Biochemist: The target is a bacterial STAS domain-containing protein.

Target sequence: MSFKLENHENAKVVTVTESIFFDAVQDFDSAVQQAEEAGAKTVIIDLAGVEMICSSAITTIVKHHMSLQKSGNKLVIAGCNESVMKIMQLLGLNKLMTFADDLPAALKL

Starting minibinder: MTEEEFDEYFKAQAKKYDPDEVSDKFADFFKKFLKSGISNDEEFEKFLKELYKFMKKVFEEMEKKKKK

Predicted complex (target, then binder):
Amino acid sequence: MSFKLENHENAKVVTVTESIFFDAVQDFDSAVQQAEEAGAKTVIIDLAGVEMICSSAITTIVKHHMSLQKSGNKLVIAGCNESVMKIMQLLGLNKLMTFADDLPAALKL
Amino acid sequence: MTEEEFDEYFKAQAKKYDPDEVSDKFADFFKKFLKSGISNDEEFEKFLKELYKFMKKVFEEMEKKKKK
Repeated sequence: MSFKLENHENAKVVTVTESIFFDAVQDFDSAVQQAEEAGAKTVIIDLAGVEMICSSAITTIVKHHMSLQKSGNKLVIAGCNESVMKIMQLLGLNKLMTFADDLPAALKL
Repeated sequence: MTEEEFDEYFKAQAKKYDPDEVSDKFADFFKKFLKSGISNDEEFEKFLKELYKFMKKVFEEMEKKKKK
């Protein structure tokens, strides 16, 4: 499976183990939805294992950010490589969402 | 345009431009959609189409400025 769910004290971590292409976006969406429904105050999407990300995966992340924000909860994106971070920055998402350098940093937020 | 064609187009544009040149325009676009919400697959598909149109518009405008 391309996704791993872990429980931490105040956070649920969705770890992505391989690059997300359009075929896997529904499974990614379901994994993040599951973390969101678990009621965690903070959902962390760990992208440290991801080399490339497609446009529909990015919009899925934004969708869940909006849903979590409505519920008073927080989404943190951790571990973006240089290519992925540049894409996020071009889209202005670094101004709208919370990013951390890695999972340990995200857990401190 | 297919998602694969769009992603190739976007990657090519990302190599050309500094994020600071365009990021405010995209952030404004996302702020508008953050207020409306997305609740079903039909709204998600509409959002993707609007995003693709907006991104193409932004990069076409940047291309015109670069040629001056």

Structural biologist: All structures and changes in binding here are a computer model's predictions, not measurements.

Biochemist: What does changing the binder's leucine 34 to phenylalanine do?

Structural biologist: Leu34, in helix 2, rests against the target's Met66. The mutant ranks higher and becomes the parent for further substitutions. Phe34 keeps Met66 and also reaches the target's Val62, His65, Leu96 and Met97, so the larger ring probably fills a mostly hydrophobic patch that leucine only skirted.

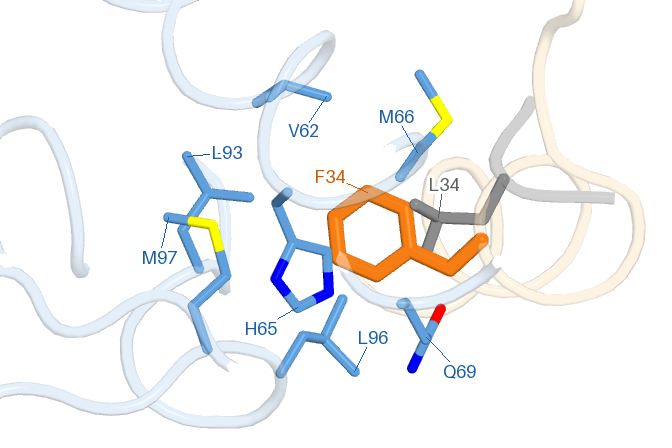
Leucine 34 to phenylalanine, old side chain gray and new orange, with target residues including Val62, Met66 and Leu96 in blue. Here and below, any dashes link polar atoms that lie close in one sampled model; some don't hold up in repeat predictions, and the text doesn't count them.

Biochemist: How about glutamate 3 to aspartate with phenylalanine 33 to tyrosine?

Structural biologist: Glu3, in helix 1, touches the target's Phe22 and hydrogen-bonds to its Ser56, while Phe33 grazes its Met66. Predicted affinity increases, and both are kept. Asp3 retains Phe22 but loses the hydrogen bond, and Tyr33 remains marginal. The binder's Lys11 gains a hydrogen bond to the target's Ile53 backbone, which may help, but neither substitution can be credited alone.

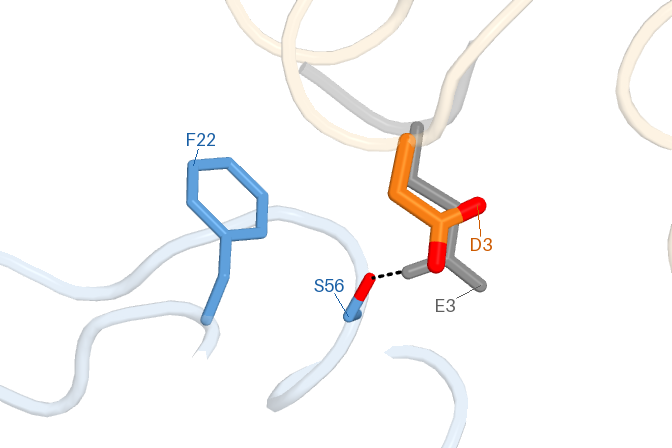
Glutamate 3 to aspartate, beside the target's Phe22 and Ser56.

Biochemist: And aspartate 7 to histidine, phenylalanine 10 to leucine and phenylalanine 26 to methionine?

Structural biologist: Asp7 touches the target's Phe22 and Cys54 and hydrogen-bonds to both backbone and side chain of its Ser55. Phe10 and Phe26 cover the target's Leu90 and Leu91, with Phe10 also reaching Ile87. This mutant ranks lower, so the parent stays. The binder shifts, and His7 leaves Ser55 for the target's Met52, Ile87 and Ile53 backbone. Leu10 keeps its partners, but Met26 loses Leu90. Giving up the Ser55 bonds or the aromatic bulk could be responsible.

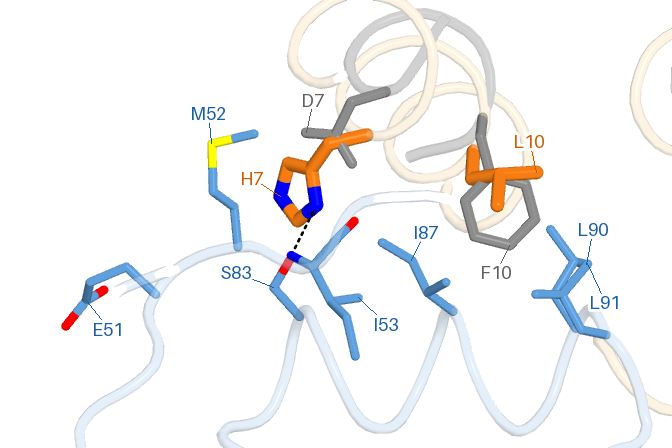
Aspartate 7 to histidine and phenylalanine 10 to leucine near the target's Met52, Ile87 and Leu90, with the old binder laid onto the new pose.

Biochemist: What happens with serine 36 to lysine?

Structural biologist: Ser36, in helix 2, has no lasting contact with the target. The ranking hardly moves, and serine stays. Lysine finds no partner either.

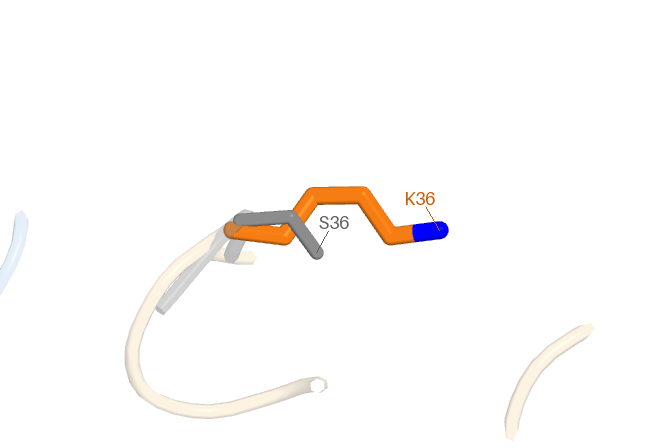
Serine 36 to lysine, with no target residue close enough to draw.

Biochemist: Take glutamate 4 to glycine, tyrosine 17 to arginine and phenylalanine 30 to tyrosine.

Structural biologist: Glu4 lies against the target's Phe22, the loop residue Tyr17 brushes its Lys86 and Leu90, and Phe30 sits among its Val62, Leu91 and Leu93. Predicted affinity decreases sharply, and all are discarded. No reliable complex emerges, so I can only speculate: glycine may loosen helix 1, or Tyr30 may push a hydroxyl into nonpolar surroundings.

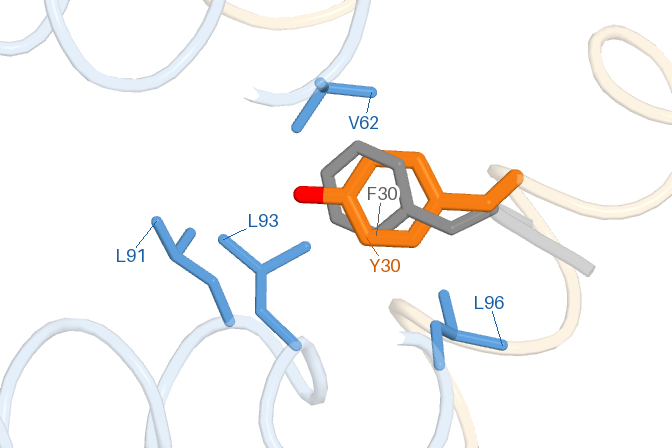
Phenylalanine 30 to tyrosine, with the target's Val62, Leu91, Leu93 and Leu96.

Biochemist: What of aspartate 7 to glutamate plus proline 19 to isoleucine?

Structural biologist: Asp7 holds the target's Ser55, and Pro19, in helix 2, meets its Lys86, Gln89 and Leu90. The pair ranks far lower and is dropped. The binder's placement becomes uncertain. Glutamate keeps the charge but may be too long for the Ser55 hydrogen bonds, though isoleucine could also be at fault.

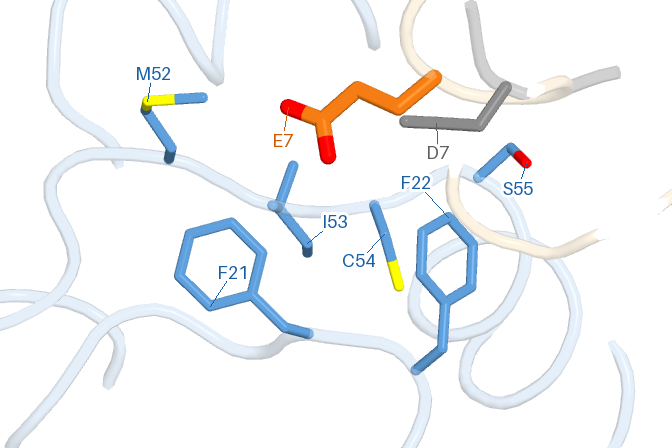
Aspartate 7 to glutamate near the target's Phe22, Cys54 and Ser55, with the mutant laid onto the parent's pose.

Biochemist: Suppose we change phenylalanine 26 to tyrosine and phenylalanine 34 to histidine.

Structural biologist: Phe26 contacts the target's Leu90 and Leu91, and Phe34 occupies the patch around its Met66. There is a large decrease in predicted affinity, so both phenylalanines remain. The model cannot dock this mutant convincingly. Each substitution brings polar atoms to a greasy surface, plausibly costing bound water without offering a hydrogen bond in return.

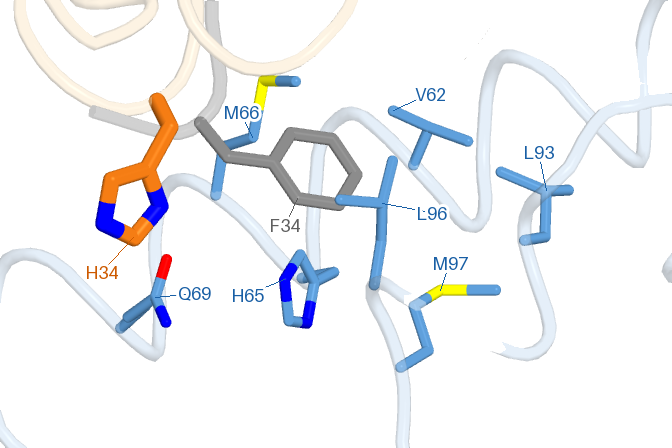
Phenylalanine 34 to histidine, among the target's Val62, His65, Met66, Leu96 and Met97.

Biochemist: And isoleucine 38 to valine?

Structural biologist: Ile38, in the loop after helix 2, leans on the target's Met66. Predicted affinity is essentially unchanged, and the parent stands. Valine reaches Met66 too, so the extra carbon seems dispensable.

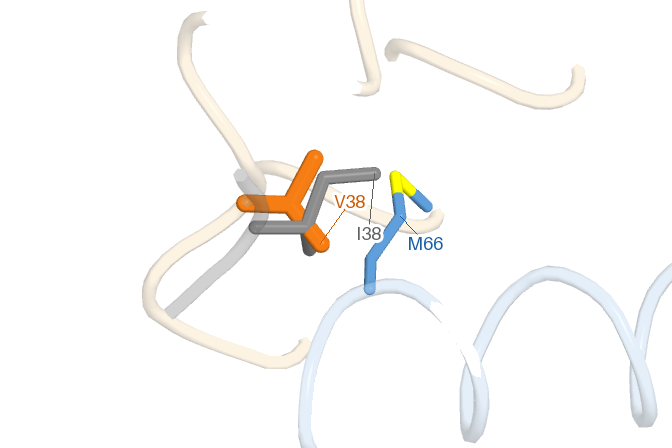
Isoleucine 38 to valine, next to the target's Met66.

Biochemist: What about the binder's lysine 66 to arginine?

Structural biologist: Lys66, late in helix 3, makes no steady target contact. The mutant ranks level with the parent and is set aside. Arginine stays out of the interface too, and a new contact between the binder's Ala14 and the target's Leu90 brings no evident benefit.

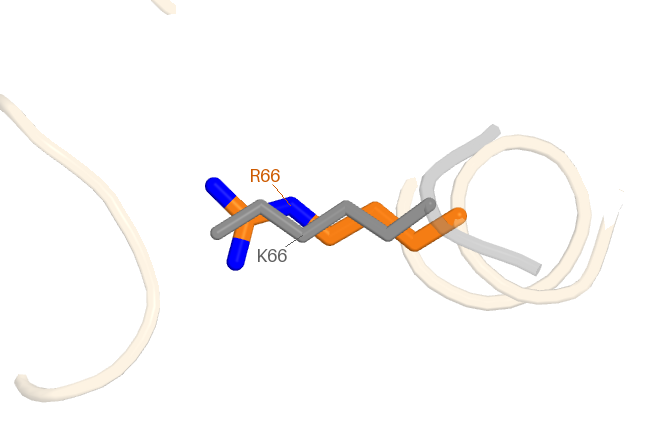
Lysine 66 to arginine, with no target residue near enough to show.

Biochemist: How does serine 23 to proline fare?

Structural biologist: Ser23, in helix 2, touches the target's Leu90 and hydrogen-bonds to its Lys95. Predicted affinity decreases, so serine is retained. Proline keeps neither contact, the binder's Pro19 and Phe26 lose Leu90, and its Lys11 loses the Ile53 bond. Lacking both a hydroxyl and a backbone NH, proline probably removes a polar anchor and distorts the helix.

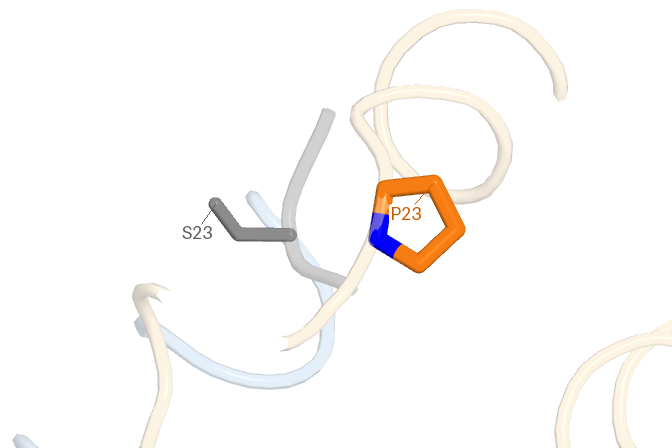
Serine 23 to proline, with the old binder laid onto the new pose and no target residue close enough to draw.

Biochemist: Consider lysine 31 to alanine, serine 39 to aspartate and methionine 55 to alanine.

Structural biologist: The binder's Lys31 rests on the target's Leu96, its loop residue Ser39 hydrogen-bonds to Lys70, and its Met55, in helix 3, contacts Leu91. Together they rank higher, giving a new parent. Asp39 forms a salt bridge with Lys70, Ala31 only grazes Leu96, and Ala55 loses contact. The binder's Ala27 also settles against the target's Gly92. Charge pairing and a closer approach may both contribute, but the substitutions are not tested separately.

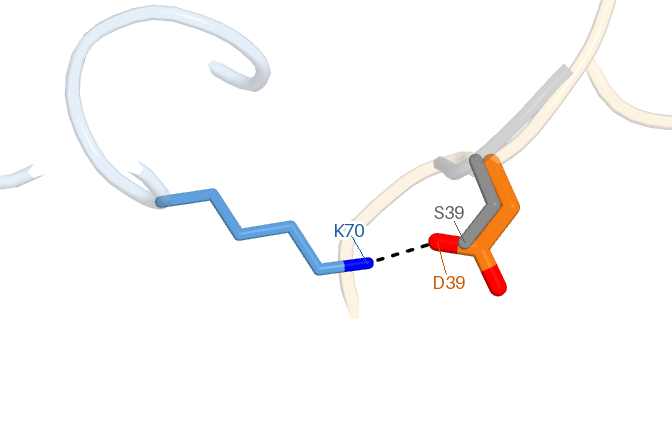
Serine 39 to aspartate, with the target's Lys70.

Biochemist: And glutamate 50 to aspartate?

Structural biologist: Glu50, in helix 3, has no regular partner on the target. Predicted affinity holds steady, and glutamate stays. The shorter acid makes no contact either.

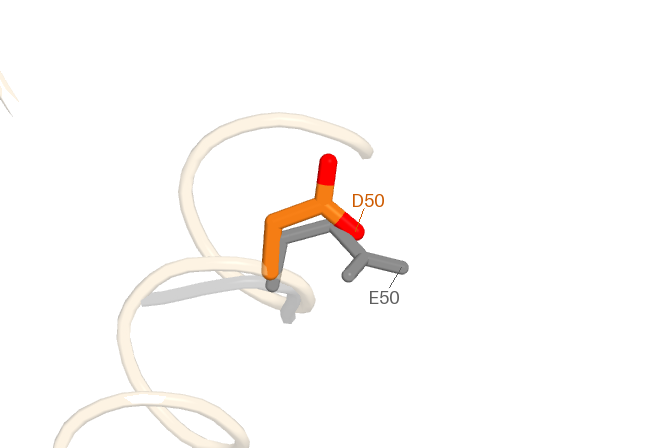
Glutamate 50 to aspartate, with no target residue within drawing distance.

Biochemist: What comes of lysine 11 to asparagine, leucine 48 to lysine and lysine 68 to glutamine?

Structural biologist: Lys11 by now only brushes the target's Ile53 and Cys54, Leu48 in helix 3 lies on its Thr59, and the terminal Lys68 is free. The mutant ranks about the same and is not adopted. Asn11 and Gln68 make no steady contact. Lys48 still meets Thr59, perhaps because its hydrocarbon stem can stand in for leucine.

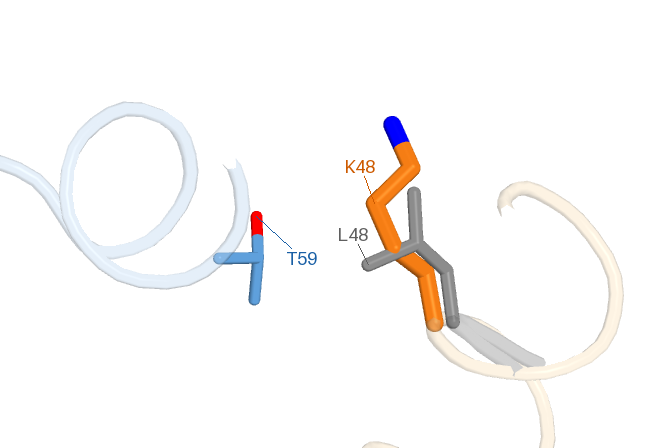
Leucine 48 to lysine, beside the target's Thr59.

Biochemist: How about glutamate 8 to lysine with isoleucine 38 to valine?

Structural biologist: Glu8, in helix 1, does not engage the target, while Ile38 touches its Met66. Predicted affinity shows no real change, so we keep the parent. Valine again preserves the contact, and the reversed charge at position 8 has no partner.

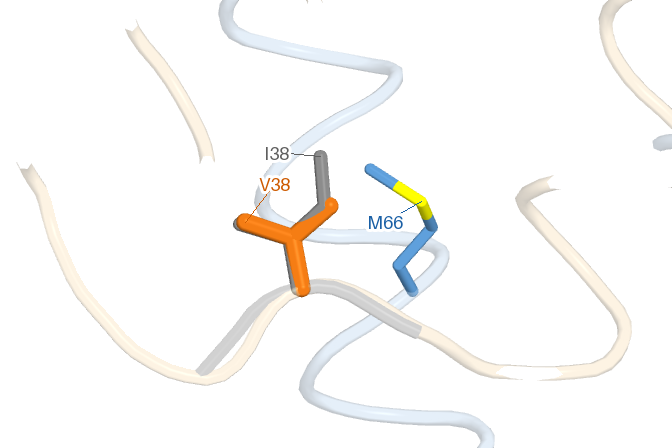
Isoleucine 38 to valine, against the target's Met66.

Biochemist: And aspartate 7 to serine with aspartate 39 to threonine?

Structural biologist: Asp7 contacts the target's Cys54 and hydrogen-bonds to its Ser55 backbone, while Asp39 pairs with its Lys70. The mutant ranks much lower and is rejected. No trustworthy pose results. Since earlier parents manage with an uncharged serine at 39, I suspect the loss of Asp7 more, without proof.

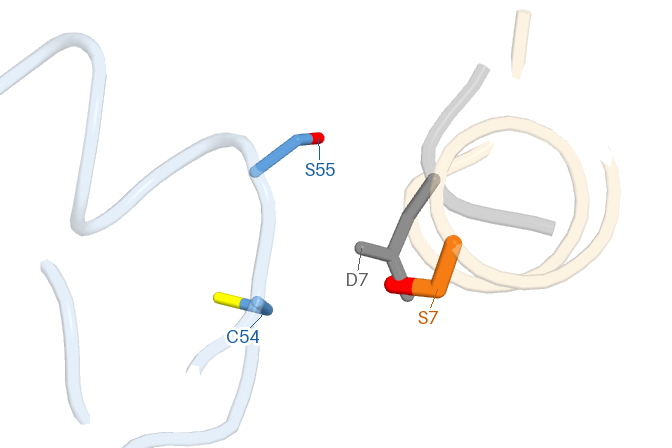
Aspartate 7 to serine near the target's Cys54 and Ser55, with the mutant laid onto the parent's pose.

Biochemist: What do glutamate 4 to isoleucine and proline 19 to glutamine do?

Structural biologist: Glu4 touches the target's Phe22, and Pro19 its Lys86, Gln89 and Leu90. Predicted affinity increases, and both are carried forward. Ile4 stays on Phe22, where a nonpolar side chain may suit the ring better. Gln19 keeps only Leu90, but the binder's Ser23 gains a hydrogen bond to the target's Gln89 backbone, and its Ala14 meets Leu90 as its Val22 lets go. Either substitution could account for the gain.

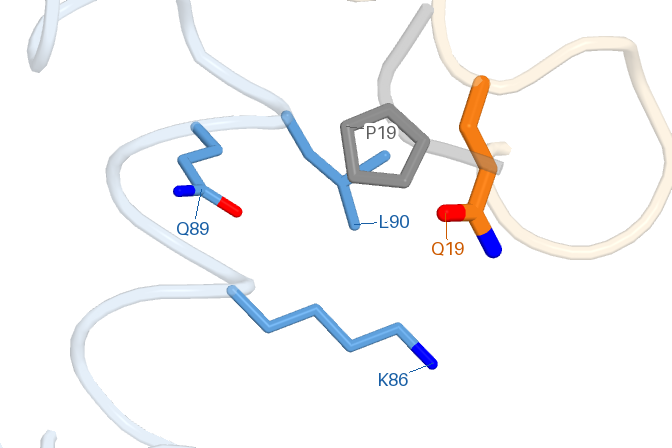
Proline 19 to glutamine, with the target's Lys86, Gln89 and Leu90.

Biochemist: Which design is best overall?

Structural biologist: That last mutant, which ranks far higher than the start and has a confidently predicted interface.

Final minibinder: MTDIEFDEYFKAQAKKYDQDEVSDKFADFFAKYFKSGIDNDEEFEKFLKELYKFAKKVFEEMEKKKKK

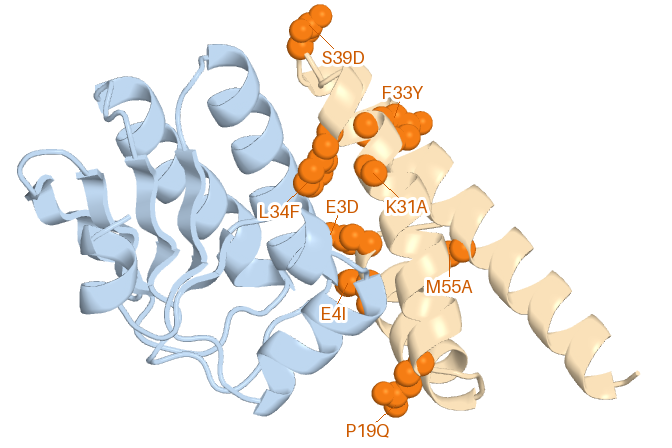
The final complex, target pale blue and binder pale orange, with side chains that differ from the start as orange spheres.

Biochemist: So what does this target want from a binder?

Structural biologist: The predictions favor a hydrophobic center with polar anchors around it. Phenylalanines at binder positions 10, 26 and 30 cover the target's Leu90, Leu91, Leu93 and Val62. Phe34, the only gain traced to a single substitution, fills the patch around Met66, and the binder's Phe44 and Leu48 rest on the target's Thr59.

At the edges, they favor Asp7 on the target's Ser55 backbone, Ser23 and Asp24 at its Lys95, and probably an acid at 39 facing Lys70 and a nonpolar residue at 4 against Phe22. Position 38 accepts isoleucine or valine, and the changes tried away from the interface do little.

They disfavor proline at 23. Every mutant that replaces Asp7 or puts a more polar ring at 26, 30 or 34 also ranks lower, so those changes seem best avoided, although each comes with other substitutions.